# Tuning a nanobody against an Exiguobacterium protein

The starting design was a 119-residue nanobody directed at a group-specific protein from Exiguobacterium.

Target sequence: MKLYIASRFDHTLTVRWLRDELRLRGHDLTYDWTMNDRAEDPEALRNIGLSEFEAVQQADAFVLVLPAGKSSHVELGVALATNRPIYLCMPDATYFTGPLASTFYHIGRTTPCFGTKEEWLTQIIADRSPEEQLTS

Starting nanobody: QVQLQESGGGLVQAGGSLRLSCAASGSTFNFYTLGWYRQAPGKLRELVAAIDSLGTTLYADSVKGRFTISRDNAKNTVYLQMNSLKAEDTAVYYCNARAREGGRNYEYWGQGTQVTVSS

Computed backbone of the complex, before any changes:
């Protein structure tokens, strides 16, 4: 399975942890934005944006680690529009139904995952394994 | 603009413990990945430990199990608890904070604090 994991830059260690644990289990990312160098000029920003936009569409599943920034929510919109399975990884339910939660968390093929990063990973792996066996 | 100030360094016997602190002024740590680096004379600066804003940690292999990084966002402070210290831990320890927003990198370093471990 190939995934796209979106979040804020200051969640880089958490996203890399998820990446590494998924890779140990035979999965990979469509794009790893945590490895991007800085980009400030319009051409570099365009190239990164095109890569991320394409990678979300090519993913078998989209993962959003909340709280997240504006660009991550644009990527959520791409995943929703392309009917990707979506995992919303959150510390607790206040991010899902609280006053700052997005209405877009409640549409599409979204699955809320609460708790620790280990609990998020466990739910993502369990959810994908049974479906993949049944559909092949 | 973030200004970082380390404290807690000093002289300690091998096997002993120290707790380093790094306080920020000028901005909050809420959106930063925080780290501790060290540099011994004539050597390259190396990562010791890092912690992101969700609490995920990373340690150099040489310090795993002995050192613990933590953060207190309310006090705008990052800590390094150093236990079972060895002579090879002797170095200047630097606090680091980094973020990226819209392609812009923000990175700040403290002035450093000396840790000396006597055998």
């Amino acid at each position: 399975m190939k995934l796209y994991i979106a979040s804020r830059f200051d969640h880089t260690l958490t996203v890399r942890w998820l990446r590494d644990e998924l890779r140990l289990r035979g999965h990979d990312l469509t794009y790893d934005w945590t490895m991007n160098d800085r980009a400030e000029d319009p051409e570099a920003l365009r190239n990164i944006g095109l890569s991320e936009f394409e990678a979300v569409q090519q993913a078998d599943a989209f993962v959003l680690v909340l709280p997240a920034g504006k660009s991550s929510h644009v990527e959520l919109g791409v995943a929703l529009a392309t009917n990707r399975p979506i995992y919303l990884c959150m510390p607790d339910a206040t991010y899902f139904t609280g006053p700052l939660a997005s209405t877009f968390y409640h549409i599409g093929r979204t699955t809320p995952c609460f708790g620790t990063k280990e609990e998020w990973l466990t739910q993502i792996i369990a959810d994908r394994s049974p479906e993949e066996q049944l559909t092949s | 603009q973030v200004q970082l100030q380390e404290s807690g360094g000093g002289l300690v016997q091998a096997g002993g413990s120290l707790r380093l602190s790094c306080a920020a002024s000028g901005s909050t740590f809420n959106f930063y990945t925080l780290g501790w680096y060290r540099q011994a004379p004539g050597k390259l600066r190396e990562l010791v430990a890092a912690i992101d804003s969700l609490g995920t940690t990373l340690y150099a292999d040489s310090v795993k199990g002995r050192f613990t990084i933590s953060r207190d966002n309310a006090k705008n402070t990052v800590y390094l608890q150093m236990n079972s210290l060895k002579a090879e831990d002797t170095a200047v320890y630097y606090c680091n904070a980094r973020a990226r927003e819209g392609g812009r990198n923000y990175e700040y370093w403290g002035q450093g604090t000396q840790v000396t471990v006597s055998s």

Residues are numbered sequentially along each chain, without an antibody scheme. All structures and binding outcomes here were computed, not measured.

The nanobody's CDR2 lay where a target loop runs into a helix. Binder D52 hydrogen-bonded to the backbone of target L13 and T14 and to the T14 side chain, while binder S53 bonded to target D10 and H11. The binder's L54 rested against target H11 and T14, its T56 against L13, T14 and K117, and its L58 against L13. From the other loops, binder F31, R100 and N105 met target R8, F9 and R38, respectively.

Each new design mutated the running best and was compared with it.

## T33Y/R98K

The sequence containing T33Y/R98K was predicted to bind more tightly and became the running best. Binder T33 in CDR1 had only grazed target F9, D10 and L13, whereas tyrosine packed against F9 and L13. In CDR3, K98 also settled against F9, which arginine had hardly reached. Better coverage of these hydrophobic residues may have outweighed binder T56 losing touch with target K117, though neither mutation can be credited alone.

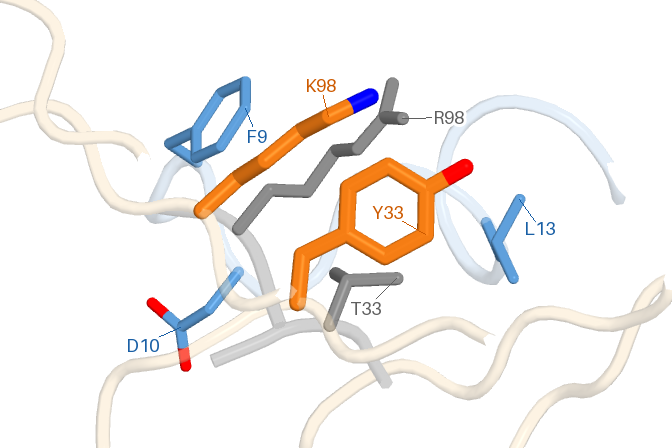
T33Y/R98K near target F9, D10 and L13, with old side chains gray, new ones orange and target residues blue. Only one of the repeated predictions is pictured each time, with dashes for its possible hydrogen bonds; the text goes by what most predictions agree on, which may be fewer bonds.

## I51P/E107F

For I51P/E107F, the prediction was much weaker binding, with no reliable pose. Binder I51 had only brushed target L13, and E107 in CDR3 had no steady partner, so lost contacts explain little. Proline may have distorted the backbone leading into CDR2.

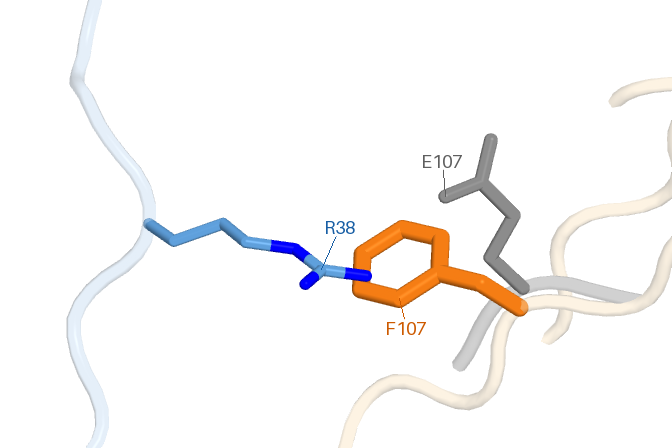
E107F near target R38, laid onto the earlier design's pose.

## T56N/N105V

T56N/N105V made predicted binding far weaker, and the complex could not be modelled with confidence. Binder T56 had packed against target L13 and T14 and hydrogen-bonded to T14, while N105 had leaned on target R38. Losing threonine's methyl group or placing a nonpolar valine beside arginine could have contributed.

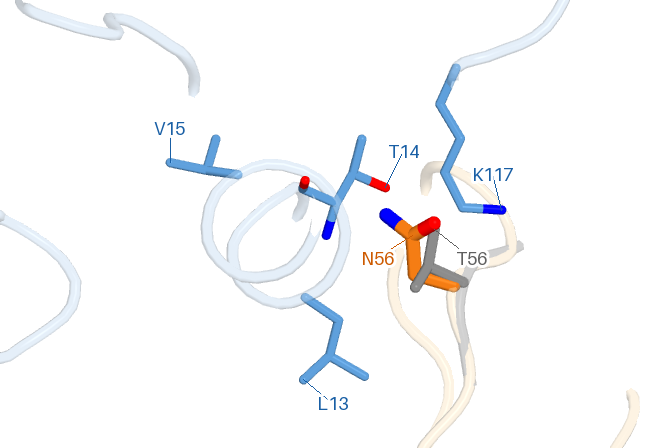
T56N among target L13, T14, V15 and K117, laid onto the earlier pose.

## D52N/S53N

The binder was changed by D52N/S53N, and a large predicted impairment followed, leaving no dependable pose. Both CDR2 residues had hydrogen-bonded to the target stretch from D10 to T14. Aspartate suits the start of a helix, where backbone NH groups need acceptors. Asparagine keeps its shape but loses its charge, and may also have crowded position 53.

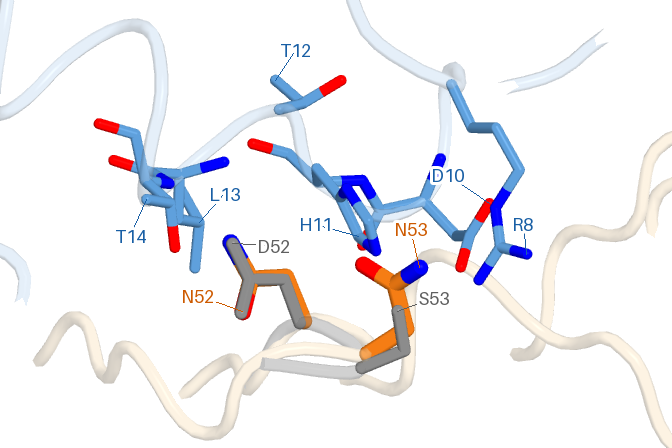
D52N/S53N beside target D10, H11, L13 and T14, laid onto the earlier pose.

## D52L/T56L

With D52L/T56L, the nanobody was expected to bind far more loosely and found no convincing placement. Both original side chains had hydrogen-bonded to target T14. Leucine cannot do that, so the mutations probably left polar target groups without partners.

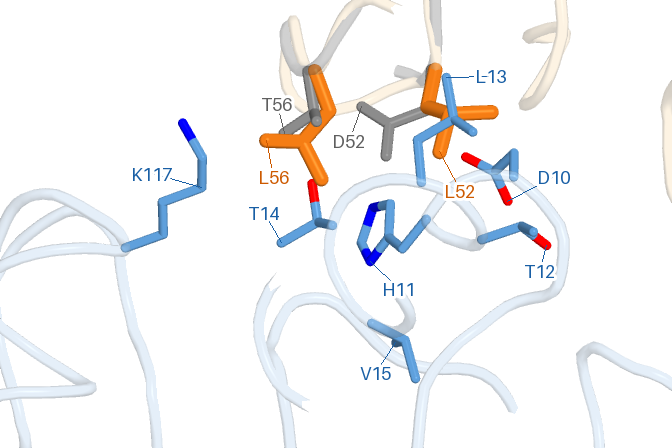
D52L/T56L near target L13, T14 and K117, laid onto the earlier pose.

## Y33E/L54W

The computed verdict on Y33E/L54W was a steep decline from the running best. Tryptophan kept binder L54's contacts with target H11 and T14, added V65, M90, P91 and W120, and hydrogen-bonded to the L66 backbone. Meanwhile, binder E33 held target L13 but lost F9. The extra contacts did not pay off, perhaps because of strain or because a charge had replaced the ring covering F9.

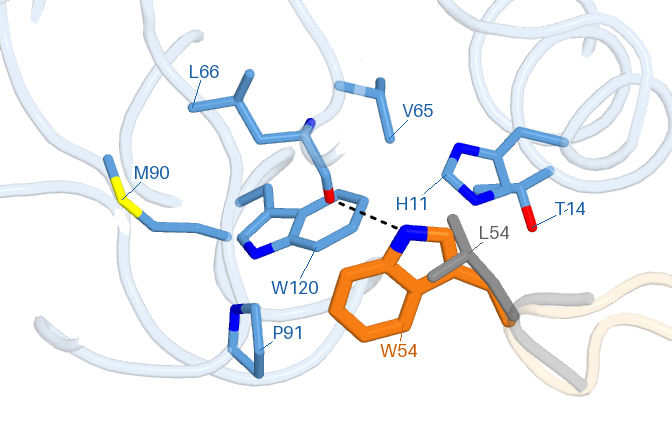
L54W among target H11, T14, V65, L66, M90, P91 and W120.

## D52Y/E107Q

D52Y/E107Q made modelled binding much weaker, with no trustworthy pose. Binder E107 had no stable contact to lose, so suspicion falls on position 52. A bulky ring seems a poor substitute for the compact carboxylate that had bonded to target L13 and T14.

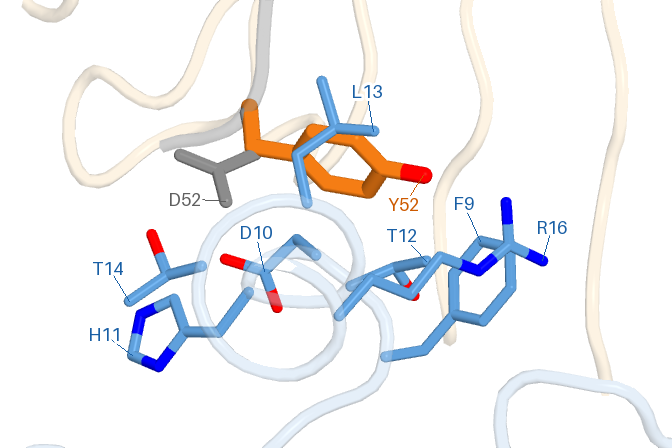
D52Y near target H11, L13, T14 and R16, laid onto the earlier pose.

## Y33R/S53T

Changing the binder by Y33R/S53T impaired predicted binding. Threonine preserved serine's hydrogen bonds to target D10 and H11. Arginine, however, lost target F9 and brought its positive charge close to target R16, making it the likelier culprit. Elsewhere, binder T56 regained target K117 and binder L58 left target L13.

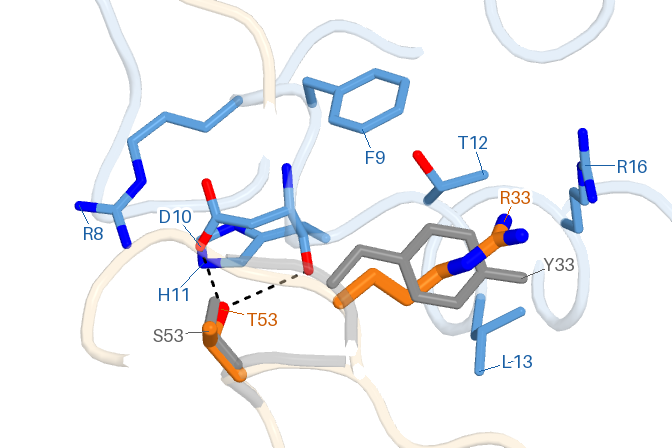
Y33R/S53T near target F9, D10, H11, L13 and R16.

## Y32E/L54F

The sequence containing Y32E/L54F was predicted to bind far more loosely, and its placement was uncertain. Binder Y32 in CDR1 had only skimmed target D10, but glutamate there could have repelled it. Phenylalanine may also have fitted less well than leucine against target H11 and T14.

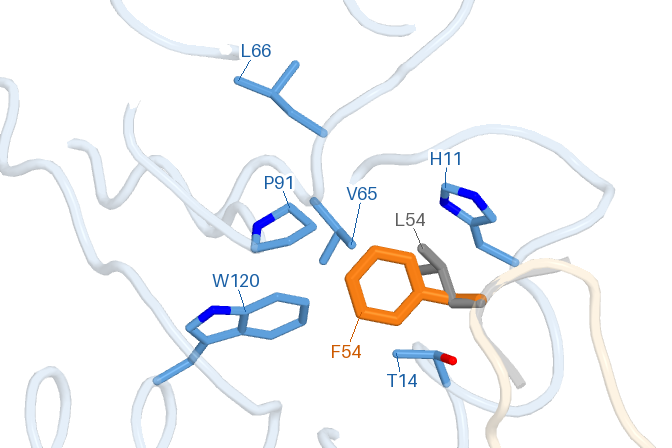
L54F near target H11, T14, V65, P91 and W120.

## A50Y/R104Y

For A50Y/R104Y, computed binding weakened. Binder Y50 in CDR2 scarcely reached target L13, just like the alanine it replaced. In CDR3, R104 had grazed target A39 and E40, and tyrosine now packed against E40. Binder Y33 also gained target T12. These contacts do not explain the decline, though losing a positive charge near E40 might have mattered.

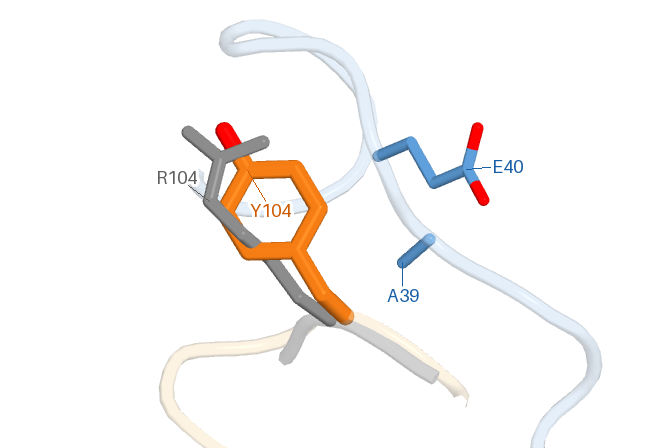
R104Y beside target A39 and E40.

## L54Y/R100L

L54Y/R100L made predicted binding far weaker and gave no credible pose. Binder L54 had rested on target H11 and T14, and R100 on target F9. Leucine could plausibly still cover F9, whereas tyrosine was another ring at position 54, where larger residues had already accompanied declines.

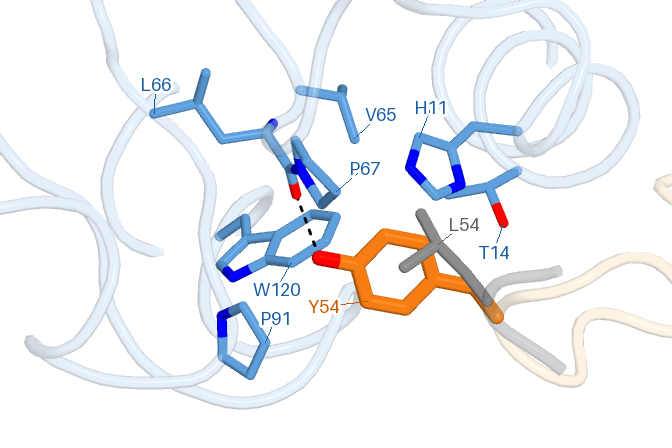
L54Y near target H11, T14, V65, P67 and W120.

## Y33I/S53G

The binder was changed by Y33I/S53G, and predicted binding improved. This design became the running best, carrying R98K forward. Isoleucine kept target F9 and traded L13 for D10. Glycine gave up serine's side-chain hydrogen bonds but retained the backbone-to-backbone bond with D10.

Binder G103 gained a backbone bond to target A39, and binder T56 regained target K117, while binder L58 left target L13. The smaller side chains may have let the loops seat better, but their separate effects are unknown.

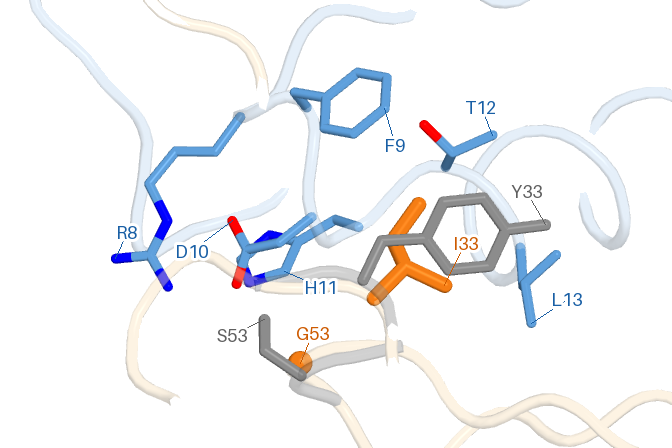
Y33I/S53G near target F9, D10, H11 and L13.

## D52I/N105E

Carrying D52I/N105E, the nanobody was expected to bind much more loosely and had no well-defined pose. Binder N105 was by now only brushing target R38. Any attraction offered by glutamate apparently could not offset isoleucine's inability to hydrogen-bond with target L13 and T14.

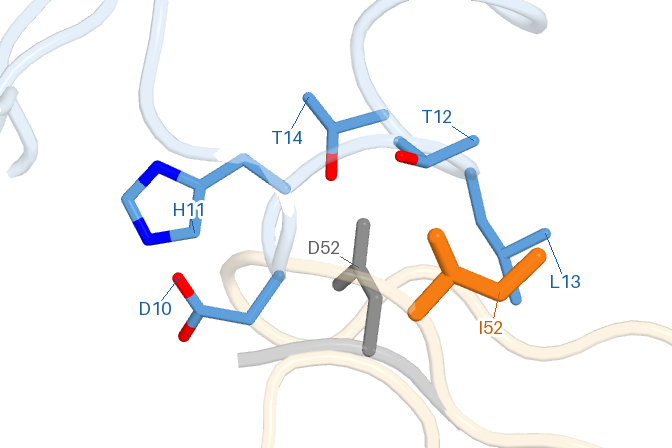
D52I beside target H11, L13 and T14, laid onto the earlier pose.

## R100L/G103L

The prediction for R100L/G103L was roughly unchanged binding, so the running best stayed. Binder R100 had packed against target F9 and, in the running best, bonded to the N36 backbone. Leucine lost that bond but kept F9 and added R38. Binder L103 exchanged the backbone bond to target A39 for contact with target L45. New packing seemingly balanced the lost bonds, which also points to L54Y as the problem in L54Y/R100L.

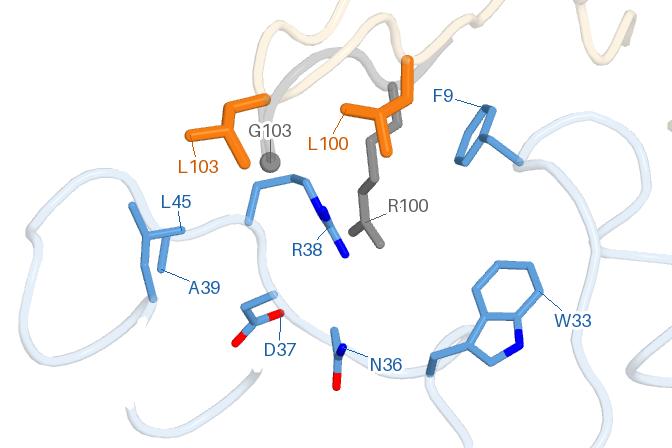
R100L/G103L near target F9, N36, R38, A39 and L45.

## D52Q/R104P

D52Q/R104P made computed binding far weaker, with no reliable arrangement of the chains. Glutamine is longer than aspartate and uncharged, so it probably could not reproduce the bonds to target L13 and T14. Proline also replaced the binder arginine lying against target E40 and may have constrained CDR3.

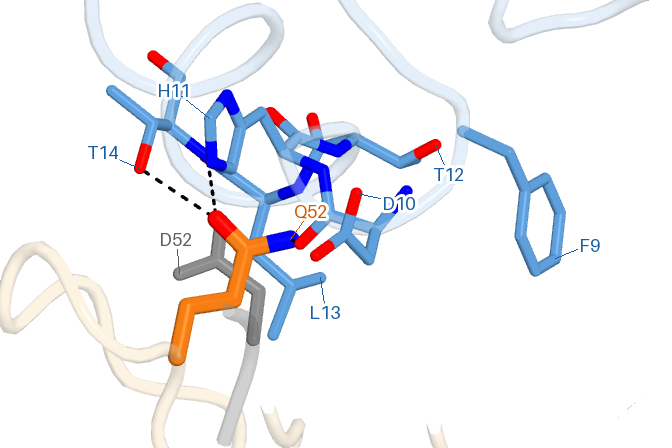
D52Q beside target H11, L13 and T14.

## I33S/L54Q

Changing the binder by I33S/L54Q brought a large predicted impairment. Serine lost target F9 and hardly reached D10. Glutamine kept target H11 and T14, added V65 and bonded to the L66 backbone, while binder G103 lost its bond to target A39. As with Y33E/L54W, reaching further from position 54 did not appear to compensate for leaving F9.

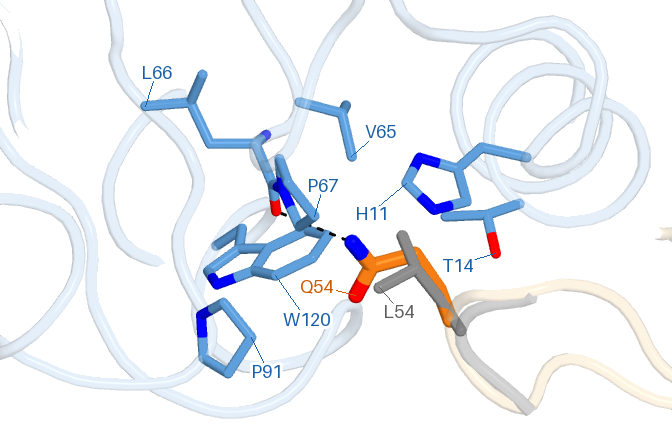
L54Q near target H11, T14, V65 and L66.

## T56N/G103E

The sequence containing T56N/G103E was predicted to bind more loosely. Binder N56 kept its packing against target L13, T14 and K117, but swapped the T14 hydrogen bond for bonds to K117 and the L13 backbone. Binder E103 retained the bond to target A39 and packed against A39 and L45. The contacts offer no clear cause, though the T14 bond may have been worth more than its replacements.

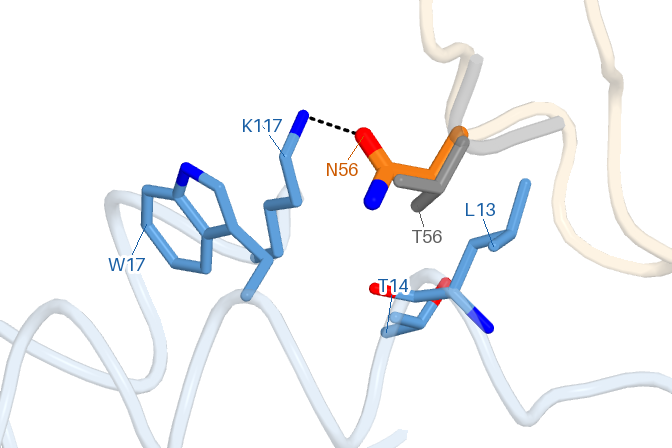
T56N among target L13, T14, W17 and K117.

## F31H/G103T

For F31H/G103T, modelled binding was about level with the running best, which was retained. In CDR1, histidine replaced phenylalanine's packing against target R8 with a hydrogen bond. Binder T103 traded the bond to target A39 for contact with L45, and binder R100 lost its bond to target N36. These exchanges appear to have evened out.

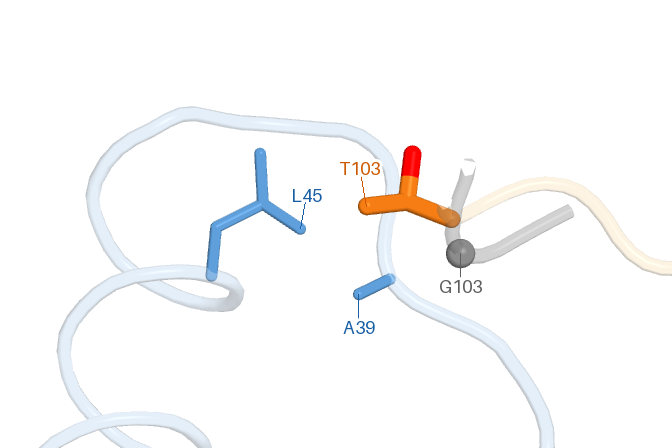
G103T beside target A39 and L45.

## What this target wants from a binder

The best design overall came from Y33I/S53G and differed from the start by T33I/S53G/R98K. It was predicted to bind far better than the starting nanobody, with a confidently modelled interface.

Final nanobody: QVQLQESGGGLVQAGGSLRLSCAASGSTFNFYILGWYRQAPGKLRELVAAIDGLGTTLYADSVKGRFTISRDNAKNTVYLQMNSLKAEDTAVYYCNAKAREGGRNYEYWGQGTQVTVSS

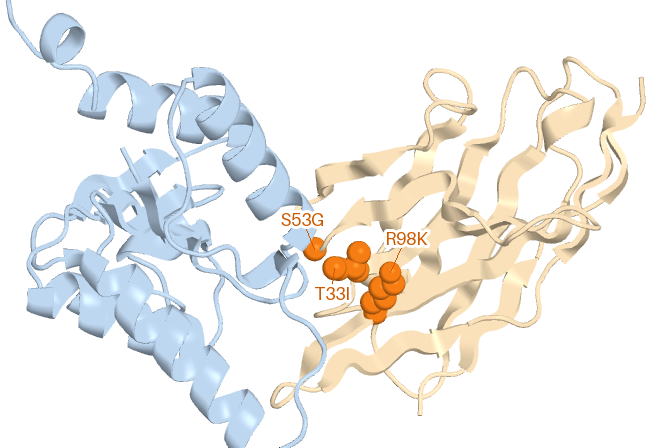
The whole final complex, with the target pale blue, the binder pale orange and the side chains that differ from the start as orange spheres.

Mutations always came in pairs, so lessons about single positions are inferences. Above all, the predictions favor a CDR2 fitted closely to target D10 through T14. They favor aspartate at binder position 52, bonding to the start of the helix, since every design replacing it fared far worse. They also favor a small residue at 53 that preserves the backbone bond to D10, leucine at 54 against H11 and T14, and threonine at 56 bonding to T14.

Around target F9, the predictions favor hydrophobic cover, with binder I33 in the best combination and either arginine or leucine at 100. Binder K98 came along with an improvement, but its own contribution is unclear. Positions 31 and 103 appear more tolerant, trading between packing and hydrogen bonds near target R8, A39 and L45. At binder position 104, arginine beside target E40 outperformed the designs that replaced it.

The predictions argue against charged or small polar residues at 33, aromatic rings or glutamine at 54, and prolines at 51 or 104. On this surface, they favor preserving the CDR2 fit and the cover over F9 more than simply adding contacts.